# A nanobody against a Campylobacter DUF4375 protein

How can one binder satisfy a surface that mixes aromatic rings, charged side chains and exposed backbone? This site, on a DUF4375 domain-containing protein from Campylobacter, presents all three. Covering rings with nonpolar groups displaces water, but burying a polar group is costly unless it finds a partner.

Target sequence: MTDLKIEKNFLPWIYYWIKEASDIKQQKMHWLNEDNIDGGVSSYVELMCSLFDDLNFDDFVENTVSTLGFSDELINSLHDFRDELRNYIAEDDNDDEAIIKDPNWQIVVKKAQNVIVTWNKYKQVSKNNQNLQ

Starting nanobody: QVQLQESGGGLVQPGGSLRLSCAASGDILGPPAVGWYRQAPGHQRELVAVKTGLSSTKYTESVKGRFTISRDNARKMVYLQMNSLKPEDTAVYYCNADVILDSDVTYEVKRYWGQGTQVTVSS

Predicted starting complex, target first:
Amino acid sequence: MTDLKIEKNFLPWIYYWIKEASDIKQQKMHWLNEDNIDGGVSSYVELMCSLFDDLNFDDFVENTVSTLGFSDELINSLHDFRDELRNYIAEDDNDDEAIIKDPNWQIVVKKAQNVIVTWNKYKQVSKNNQNLQ
Amino acid sequence: QVQLQESGGGLVQPGGSLRLSCAASGDILGPPAVGWYRQAPGHQRELVAVKTGLSSTKYTESVKGRFTISRDNARKMVYLQMNSLKPEDTAVYYCNADVILDSDVTYEVKRYWGQGTQVTVSS
Repeated sequence: MTDLKIEKNFLPWIYYWIKEASDIKQQKMHWLNEDNIDGGVSSYVELMCSLFDDLNFDDFVENTVSTLGFSDELINSLHDFRDELRNYIAEDDNDDEAIIKDPNWQIVVKKAQNVIVTWNKYKQVSKNNQNLQ
Repeated sequence: QVQLQESGGGLVQPGGSLRLSCAASGDILGPPAVGWYRQAPGHQRELVAVKTGLSSTKYTESVKGRFTISRDNARKMVYLQMNSLKPEDTAVYYCNADVILDSDVTYEVKRYWGQGTQVTVSS
């Protein structure tokens, strides 16, 4: 396995976890089992470990993202989100309900939402350019 | 399209062991989120174990220390080793995978289930 192949294989999972960070309703379903129609199970700790330990998100943002042809807007949104997520301090990492209700967590959520909007826009533009060629 | 097929269920005496296997086929990207759920007659489906990345693992409290989820990405296999089985472990066990599909516009998450395998713990 090459480093580039590993990074491309992980890209959809980076998107997936940012999407979970962007969606309070999904967090309530998966972290708190509230109206859990899809049976998913997750938590704040799982999101943090998946991004930073499993997917090497710091390295992705600092090094990998510049090699993927992403727009400056998307790259900047990823940096903003990563910085906000890293700066967030949970009083109790295991108290998912308290984290969801924390106004400082809502700032992280809004940054994640901006990443998703920007990433979807980037994918749409990239598709249109392929069709023009 | 993803297909999941469980095997390894059966009848076992209390204190015994079983290893459930789940074979995955189809286009699976990266390290999918994989899990085992179970459903006893008259009960709702409950989580048994989930592995949501390369190293992250959760177990329901009643199986901690007795059950172990693992996976072999090269063979596209997920396992549940069940030790020290008790009658209350009797259920249909379902393999689950969350799979990300790359559409040209966005990424989509689809949740797949196997057909289930019966585990019966009885004298």

Every structure here is a prediction, and each effect comes from comparing modelled interfaces, not from measurement. Numbering is sequential along each chain rather than following an antibody scheme. Residues belong to the nanobody unless marked as the target's, and CDR1 to CDR3 are its binding loops. Each candidate is made from, and compared with, the best design so far.

## CDR2 and the target's acidic patch

Problem: What does mutating Thr52 to Arg in CDR2 do?

Solution: Predicted affinity is about unchanged, and the starting design stays. Threonine hydrogen-bonds to target Glu46, while arginine forms a salt bridge with it and touches target Trp17. Backbone hydrogen bonds involving Leu54 and Arg111 disappear, perhaps cancelling the gain.

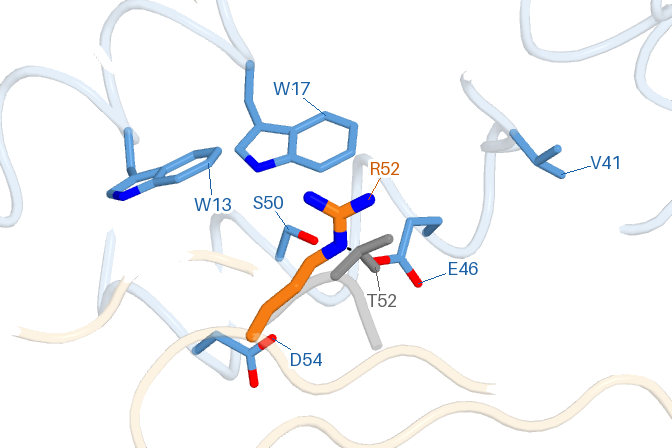
Thr52 to Arg near target Trp17 and Glu46, with the old side chain gray, the new one orange and target residues blue. Here and below, any dashes link polar atoms that lie close in one sampled model; only those that persist from model to model count as bonds in the text.

Problem: How does a candidate with Ser56 to Asn and Lys58 to Asn in CDR2, plus Asp102 to Thr in CDR3, fare?

Solution: The combination is computed to be unfavorable and is dropped. Ser56 originally hydrogen-bonds to target Glu46, Asp102 pairs with target Lys123, and Lys58 only grazes target Val41. Removing two charges may matter, but no reliable binding arrangement emerges to check this.

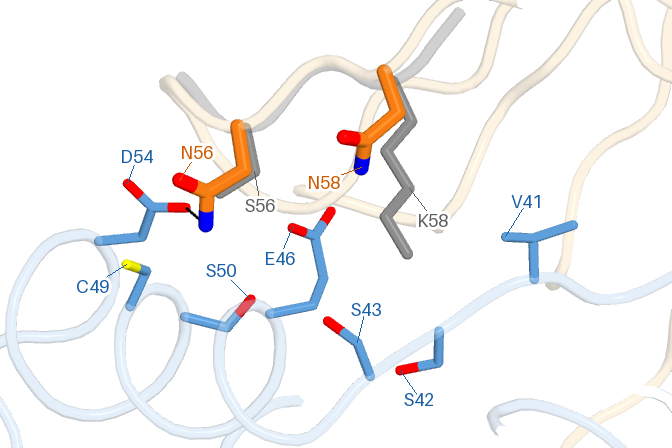
Ser56 to Asn and Lys58 to Asn beside target Val41, Glu46 and Asp54.

Problem: What follows from Ala33 to Pro in CDR1 with Gly53 to Leu in CDR2?

Solution: The pair is predicted to be tolerated, without gain, and is not kept. Proline rests against target Trp13 as alanine does. Leucine reaches that ring too, but Leu54 loses its backbone hydrogen bond to target Asp54, a possible trade-off.

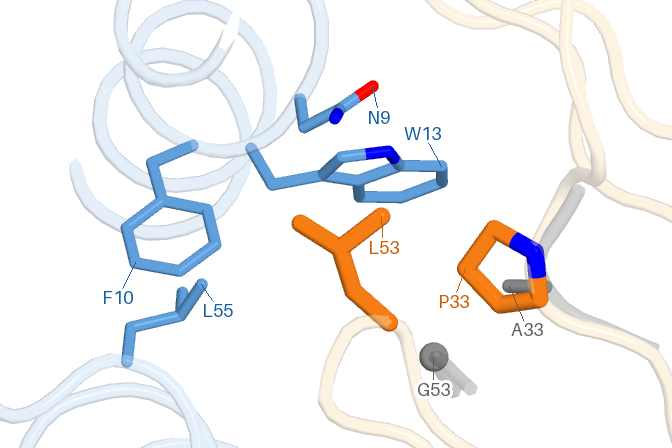
Gly53 to Leu and Ala33 to Pro near target Phe10 and Trp13, with the old binder laid onto the new pose.

Problem: What happens with Thr52 to Ile and Lys58 to Arg?

Solution: Predicted affinity increases greatly, making this the best design so far. Ile52 gives up threonine's hydrogen bond but nestles against target Trp17, Val41 and Glu46. Arg58 reaches where lysine does not, forming a salt bridge with target Glu46 and a hydrogen bond to the backbone of target Ser42. The pair plausibly divides the nonpolar and polar work, though neither can be credited alone.

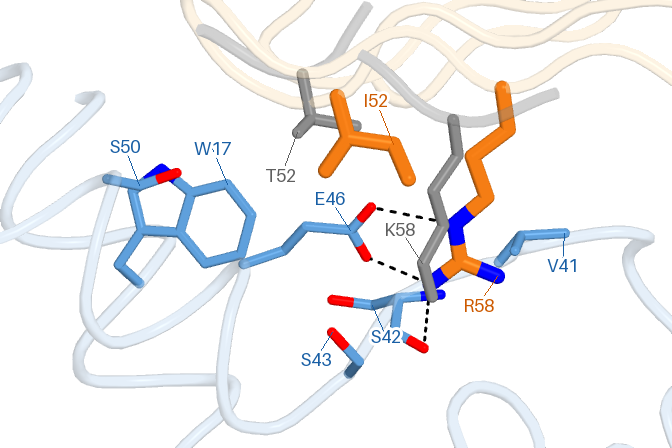
Thr52 to Ile and Lys58 to Arg among target Trp17, Val41, Ser42 and Glu46.

## The loops around the target's aromatic helix

Problem: What is the effect of Pro32 to Ile in CDR1, Leu54 to Ala in CDR2 and Asp104 to Met in CDR3?

Solution: The modelled interaction gets much weaker, so all three are discarded. Proline lies against target Trp13 and Tyr16, whereas isoleucine only brushes the first. Ala54 loses leucine's contacts with target Trp13 and Asp54, and Met104 touches target Lys127 but cannot keep the salt bridge. The binder also shifts, obscuring individual contributions.

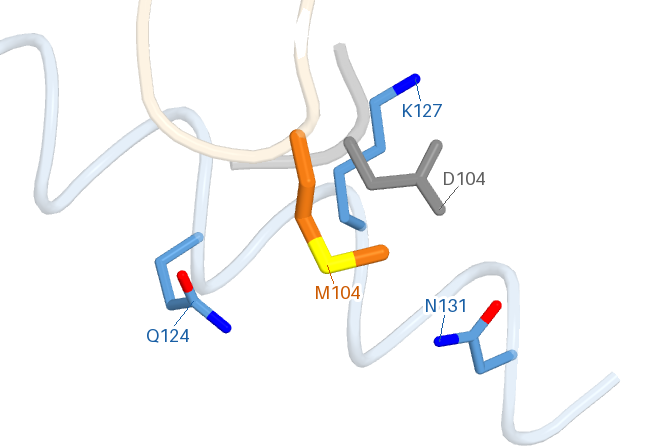
Asp104 to Met near target Gln124 and Lys127.

Problem: How do Gly30 to Arg in CDR1 and Tyr107 to Arg in CDR3 perform?

Solution: They are predicted to be severely damaging and are left behind. Gly30 hardly meets the target, but Tyr107 sits among target Pro12, Tyr15, Trp119 and Lys123. A positive charge may suit that largely nonpolar niche poorly, although the candidate's placement is too uncertain to tell.

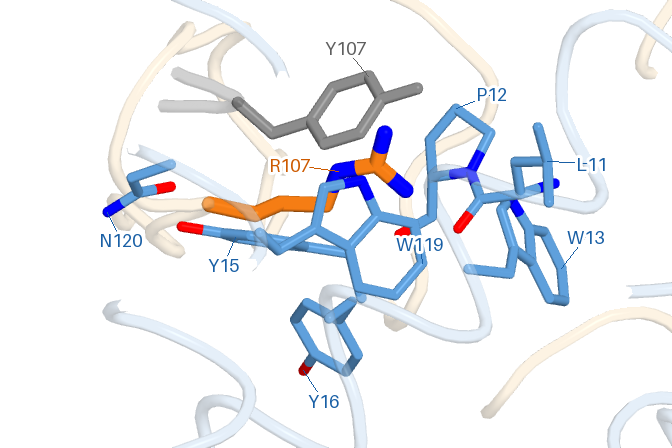
Tyr107 to Arg near target Pro12, Tyr15 and Trp119, with the variant laid onto the earlier design's pose.

Problem: What comes of Pro31 to Glu, Pro32 to Met and Ala33 to Ser, all in CDR1?

Solution: This set is expected to reduce affinity sharply and is rejected. Position 31 remains peripheral and Ser33 meets target Trp13, but Met32 loses proline's close fit against target Trp13 and Tyr16. The binder moves, and Ile52 leaves target Trp17 and Val41. Removing both prolines may loosen the loop.

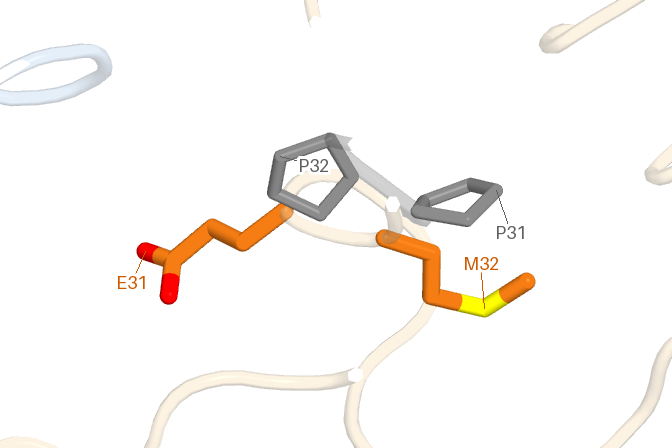
Pro32 to Met and Pro31 to Glu, with the old binder laid onto the new pose and no target residue close enough to draw.

Problem: What about Leu54 to Ile with Arg58 to Ile?

Solution: Predicted affinity decreases steeply, and neither is retained. Ile54 touches target Phe10 and Trp13 but loses leucine's backbone hydrogen bond to target Asp54. Ile58 makes no lasting contact, leaving target Glu46 without its salt bridge. Lost polar pairing is a likely cause.

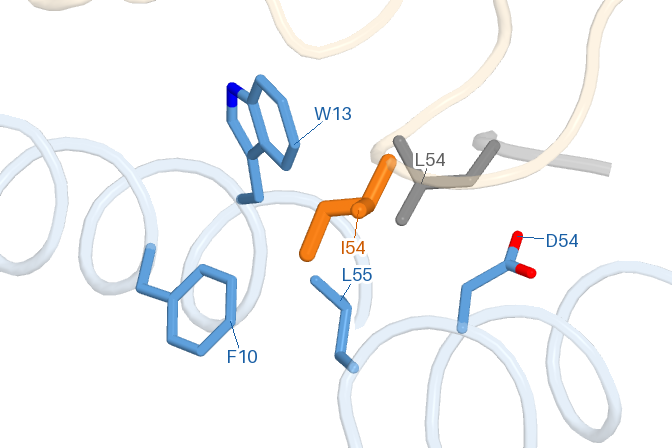
Leu54 to Ile near target Phe10, Trp13 and Asp54.

Problem: How does Leu29 to Glu in CDR1 work alongside Gly53 to Lys and Leu54 to Pro?

Solution: The candidate is computed to be highly unfavorable and is set aside. The binder shifts, with Glu29 leaving target Pro12 and Pro54 leaving target Trp13 and Asp54. Proline also lacks a backbone NH for hydrogen bonding. Lys53 finds target Phe10, apparently too little compensation.

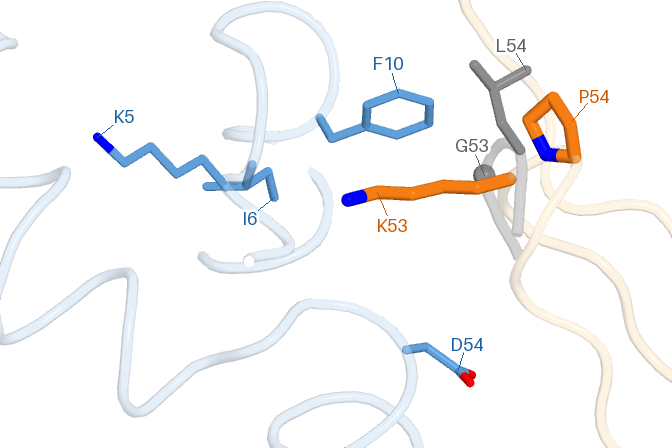
Gly53 to Lys and Leu54 to Pro near target Phe10 and Asp54, with the old binder laid onto the new pose.

Problem: What does Ala33 to Ile do alone?

Solution: The modelled interaction gets far weaker, so alanine stays. Isoleucine presses against target Trp13 and Tyr16, where alanine only skims the latter. However, Pro32 loses both rings and Ile52 loses target Val41. In this setting, the extra bulk seems to displace existing contacts.

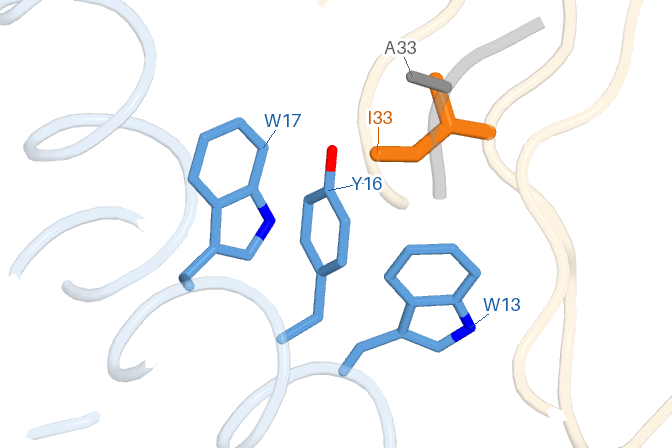
Ala33 to Ile beside target Trp13, Tyr16 and Trp17.

## The target's glycine-rich loop and its surroundings

Problem: What is the result of Arg111 to Thr in CDR3?

Solution: It is expected to reduce affinity greatly and is not adopted. Arginine lies along target Asp38, Gly39 and Gly40, hydrogen-bonding to the aspartate's backbone. Threonine scarcely reaches that aspartate, suggesting it is too short.

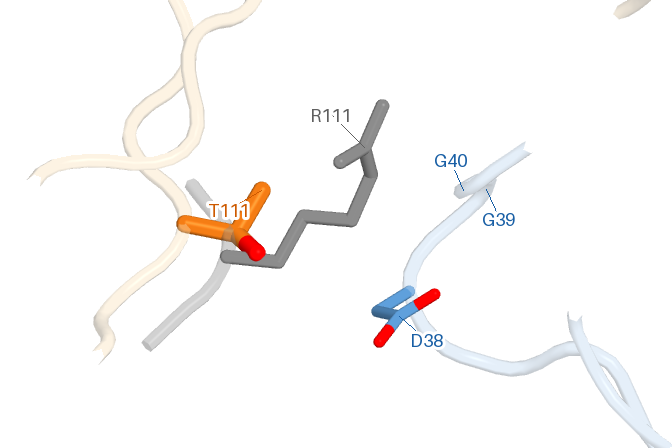
Arg111 to Thr beside target Asp38, Gly39 and Gly40.

Problem: How does Pro31 to Met fare?

Solution: It is predicted to be advantageous and joins the best design so far. Both side chains only graze target Trp13, so direct contacts do not explain the gain. Elsewhere, Arg111 trades its backbone hydrogen bond for a salt bridge with target Asp38, hinting at an indirect effect.

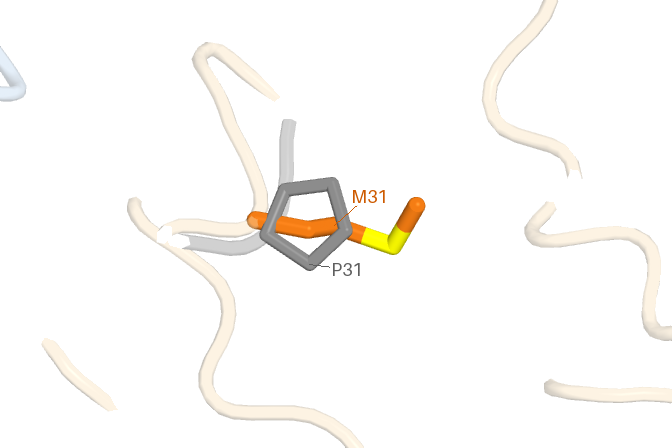
Pro31 to Met, with no target residue close enough to draw.

Problem: What happens with Arg58 to Leu plus Ile100 to Thr in CDR3?

Solution: Predicted affinity decreases sharply, and the pair is dropped. Leucine loses arginine's bonds to target Ser42 and Glu46. Thr100 adds a hydrogen bond to the backbone of target Pro12 but gives up isoleucine's packing against target Trp13 and Tyr16.

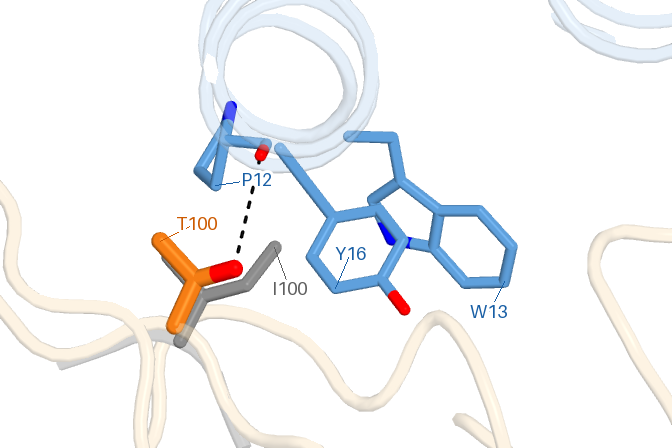
Ile100 to Thr beside target Pro12, Trp13 and Tyr16.

Problem: What does Arg58 to Leu do by itself?

Solution: The modelled interaction gets weaker, so arginine remains. Leucine just brushes target Val41 and can form neither the salt bridge nor the hydrogen bond. The decline is smaller than in the previous candidate, implying that Ile100 to Thr carries its own cost.

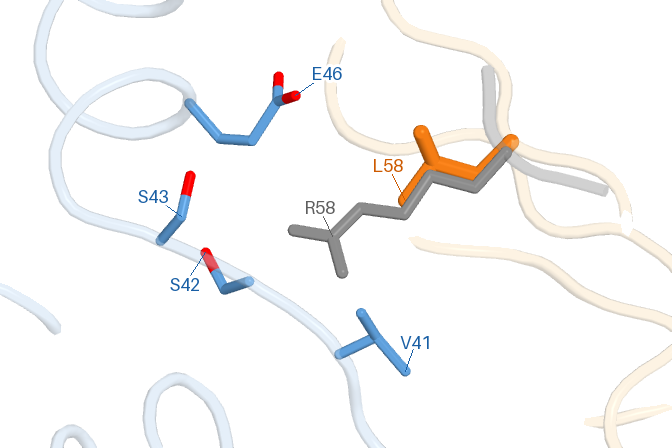
Arg58 to Leu near target Val41, Ser42 and Glu46.

## CDR1 and CDR3 together

Problem: What follows from Ala33 to Ile and Val34 to Ala in CDR1, with Thr106 to Gly in CDR3?

Solution: The trio is predicted to be tolerated, with no clear gain, and is not carried forward. Ile33 now meets target Tyr16 and Trp17, while position 34 stays off the interface. Gly106 loses threonine's hydrogen bonds to target Tyr15 and Asn120. The smaller Ala34, or the Met31 now present, may help accommodate isoleucine.

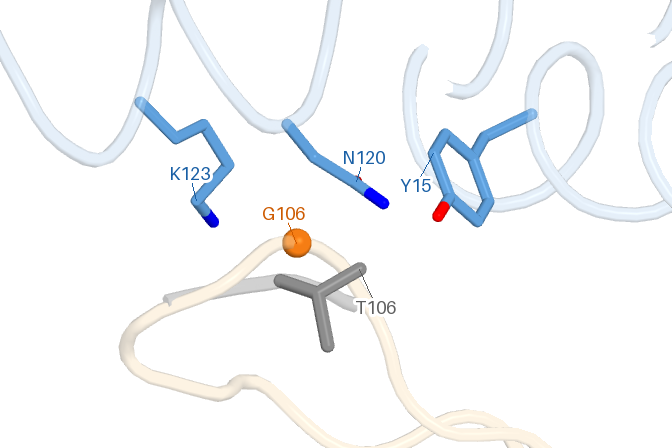
Thr106 to Gly near target Tyr15, Asn120 and Lys123.

Problem: How do Ala33 to Ile, Val34 to Ala and Arg111 to His perform?

Solution: Together they are expected to enhance affinity, giving a new best design so far. Ile33 again covers target Tyr16 and Trp17, Ala34 makes no steady contact, and Thr106 is retained. Histidine gives up arginine's salt bridge yet still rests against target Asp38, so reach may matter more than charge here. No mutation's share is isolated.

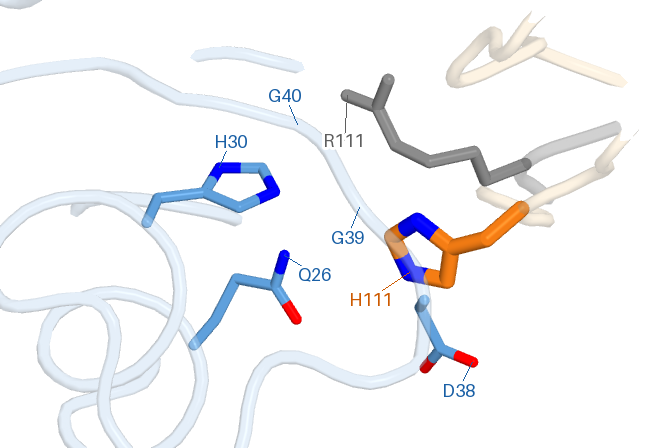
Arg111 to His near target Asp38, Gly39 and Gly40.

Problem: What is the effect of Pro32 to His, Ile100 to Thr and Asp102 to Ala?

Solution: The combination is computed to be strongly unfavorable and is discarded. His32 keeps proline's aromatic partners and adds target Pro12. However, Thr100 loses isoleucine's contacts with target Pro12, Trp13 and Tyr16, and Ala102 cannot pair with target Lys123. These two losses are the likelier explanation.

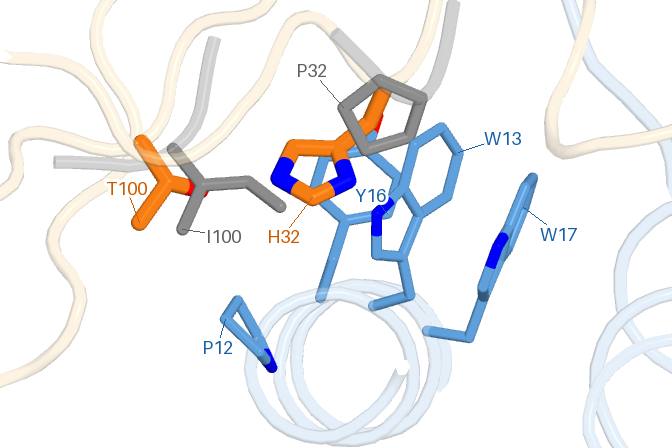
Pro32 to His and Ile100 to Thr beside target Pro12, Trp13 and Tyr16.

## The whole interface

The best design overall carries Pro31 to Met, Ala33 to Ile, Val34 to Ala, Thr52 to Ile, Lys58 to Arg and Arg111 to His. Its interface is confidently modelled, and its predicted affinity is far above the start's.

Final nanobody: QVQLQESGGGLVQPGGSLRLSCAASGDILGMPIAGWYRQAPGHQRELVAVKIGLSSTRYTESVKGRFTISRDNARKMVYLQMNSLKPEDTAVYYCNADVILDSDVTYEVKHYWGQGTQVTVSS

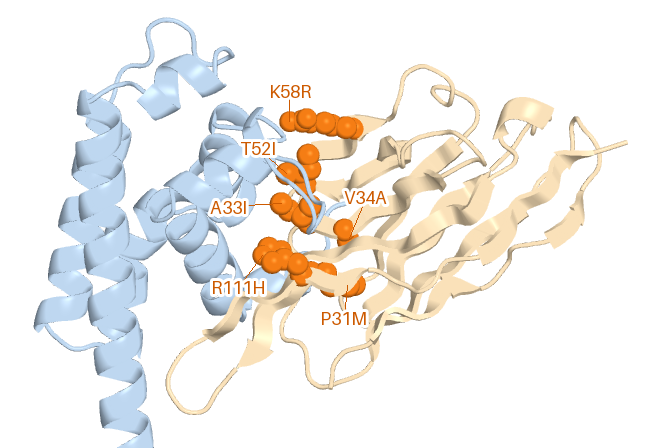
The final complex, with the target pale blue, the binder pale orange and side chains that differ from the start as orange spheres.

The predictions favor nonpolar cover for target Pro12, Trp13, Tyr16 and Trp17, supplied by Pro32, Ile52, Leu54 and Ile100, with Tyr107 in the neighboring niche. Ile33 fits only in designs that also have Met31 and Ala34.

Around this core, they favor a long, positive side chain at 58 for target Glu46, and one at 111 large enough to reach target Asp38. Asp102 and Asp104 pair with target Lys123 and Lys127, and Thr106 supplies hydrogen bonds, though these three are tested only in combinations.

The predictions argue against an aliphatic residue at 58, threonine at 100 or 111, and added bulk at 33 on its own. Above all, they caution against new contacts that displace established ones.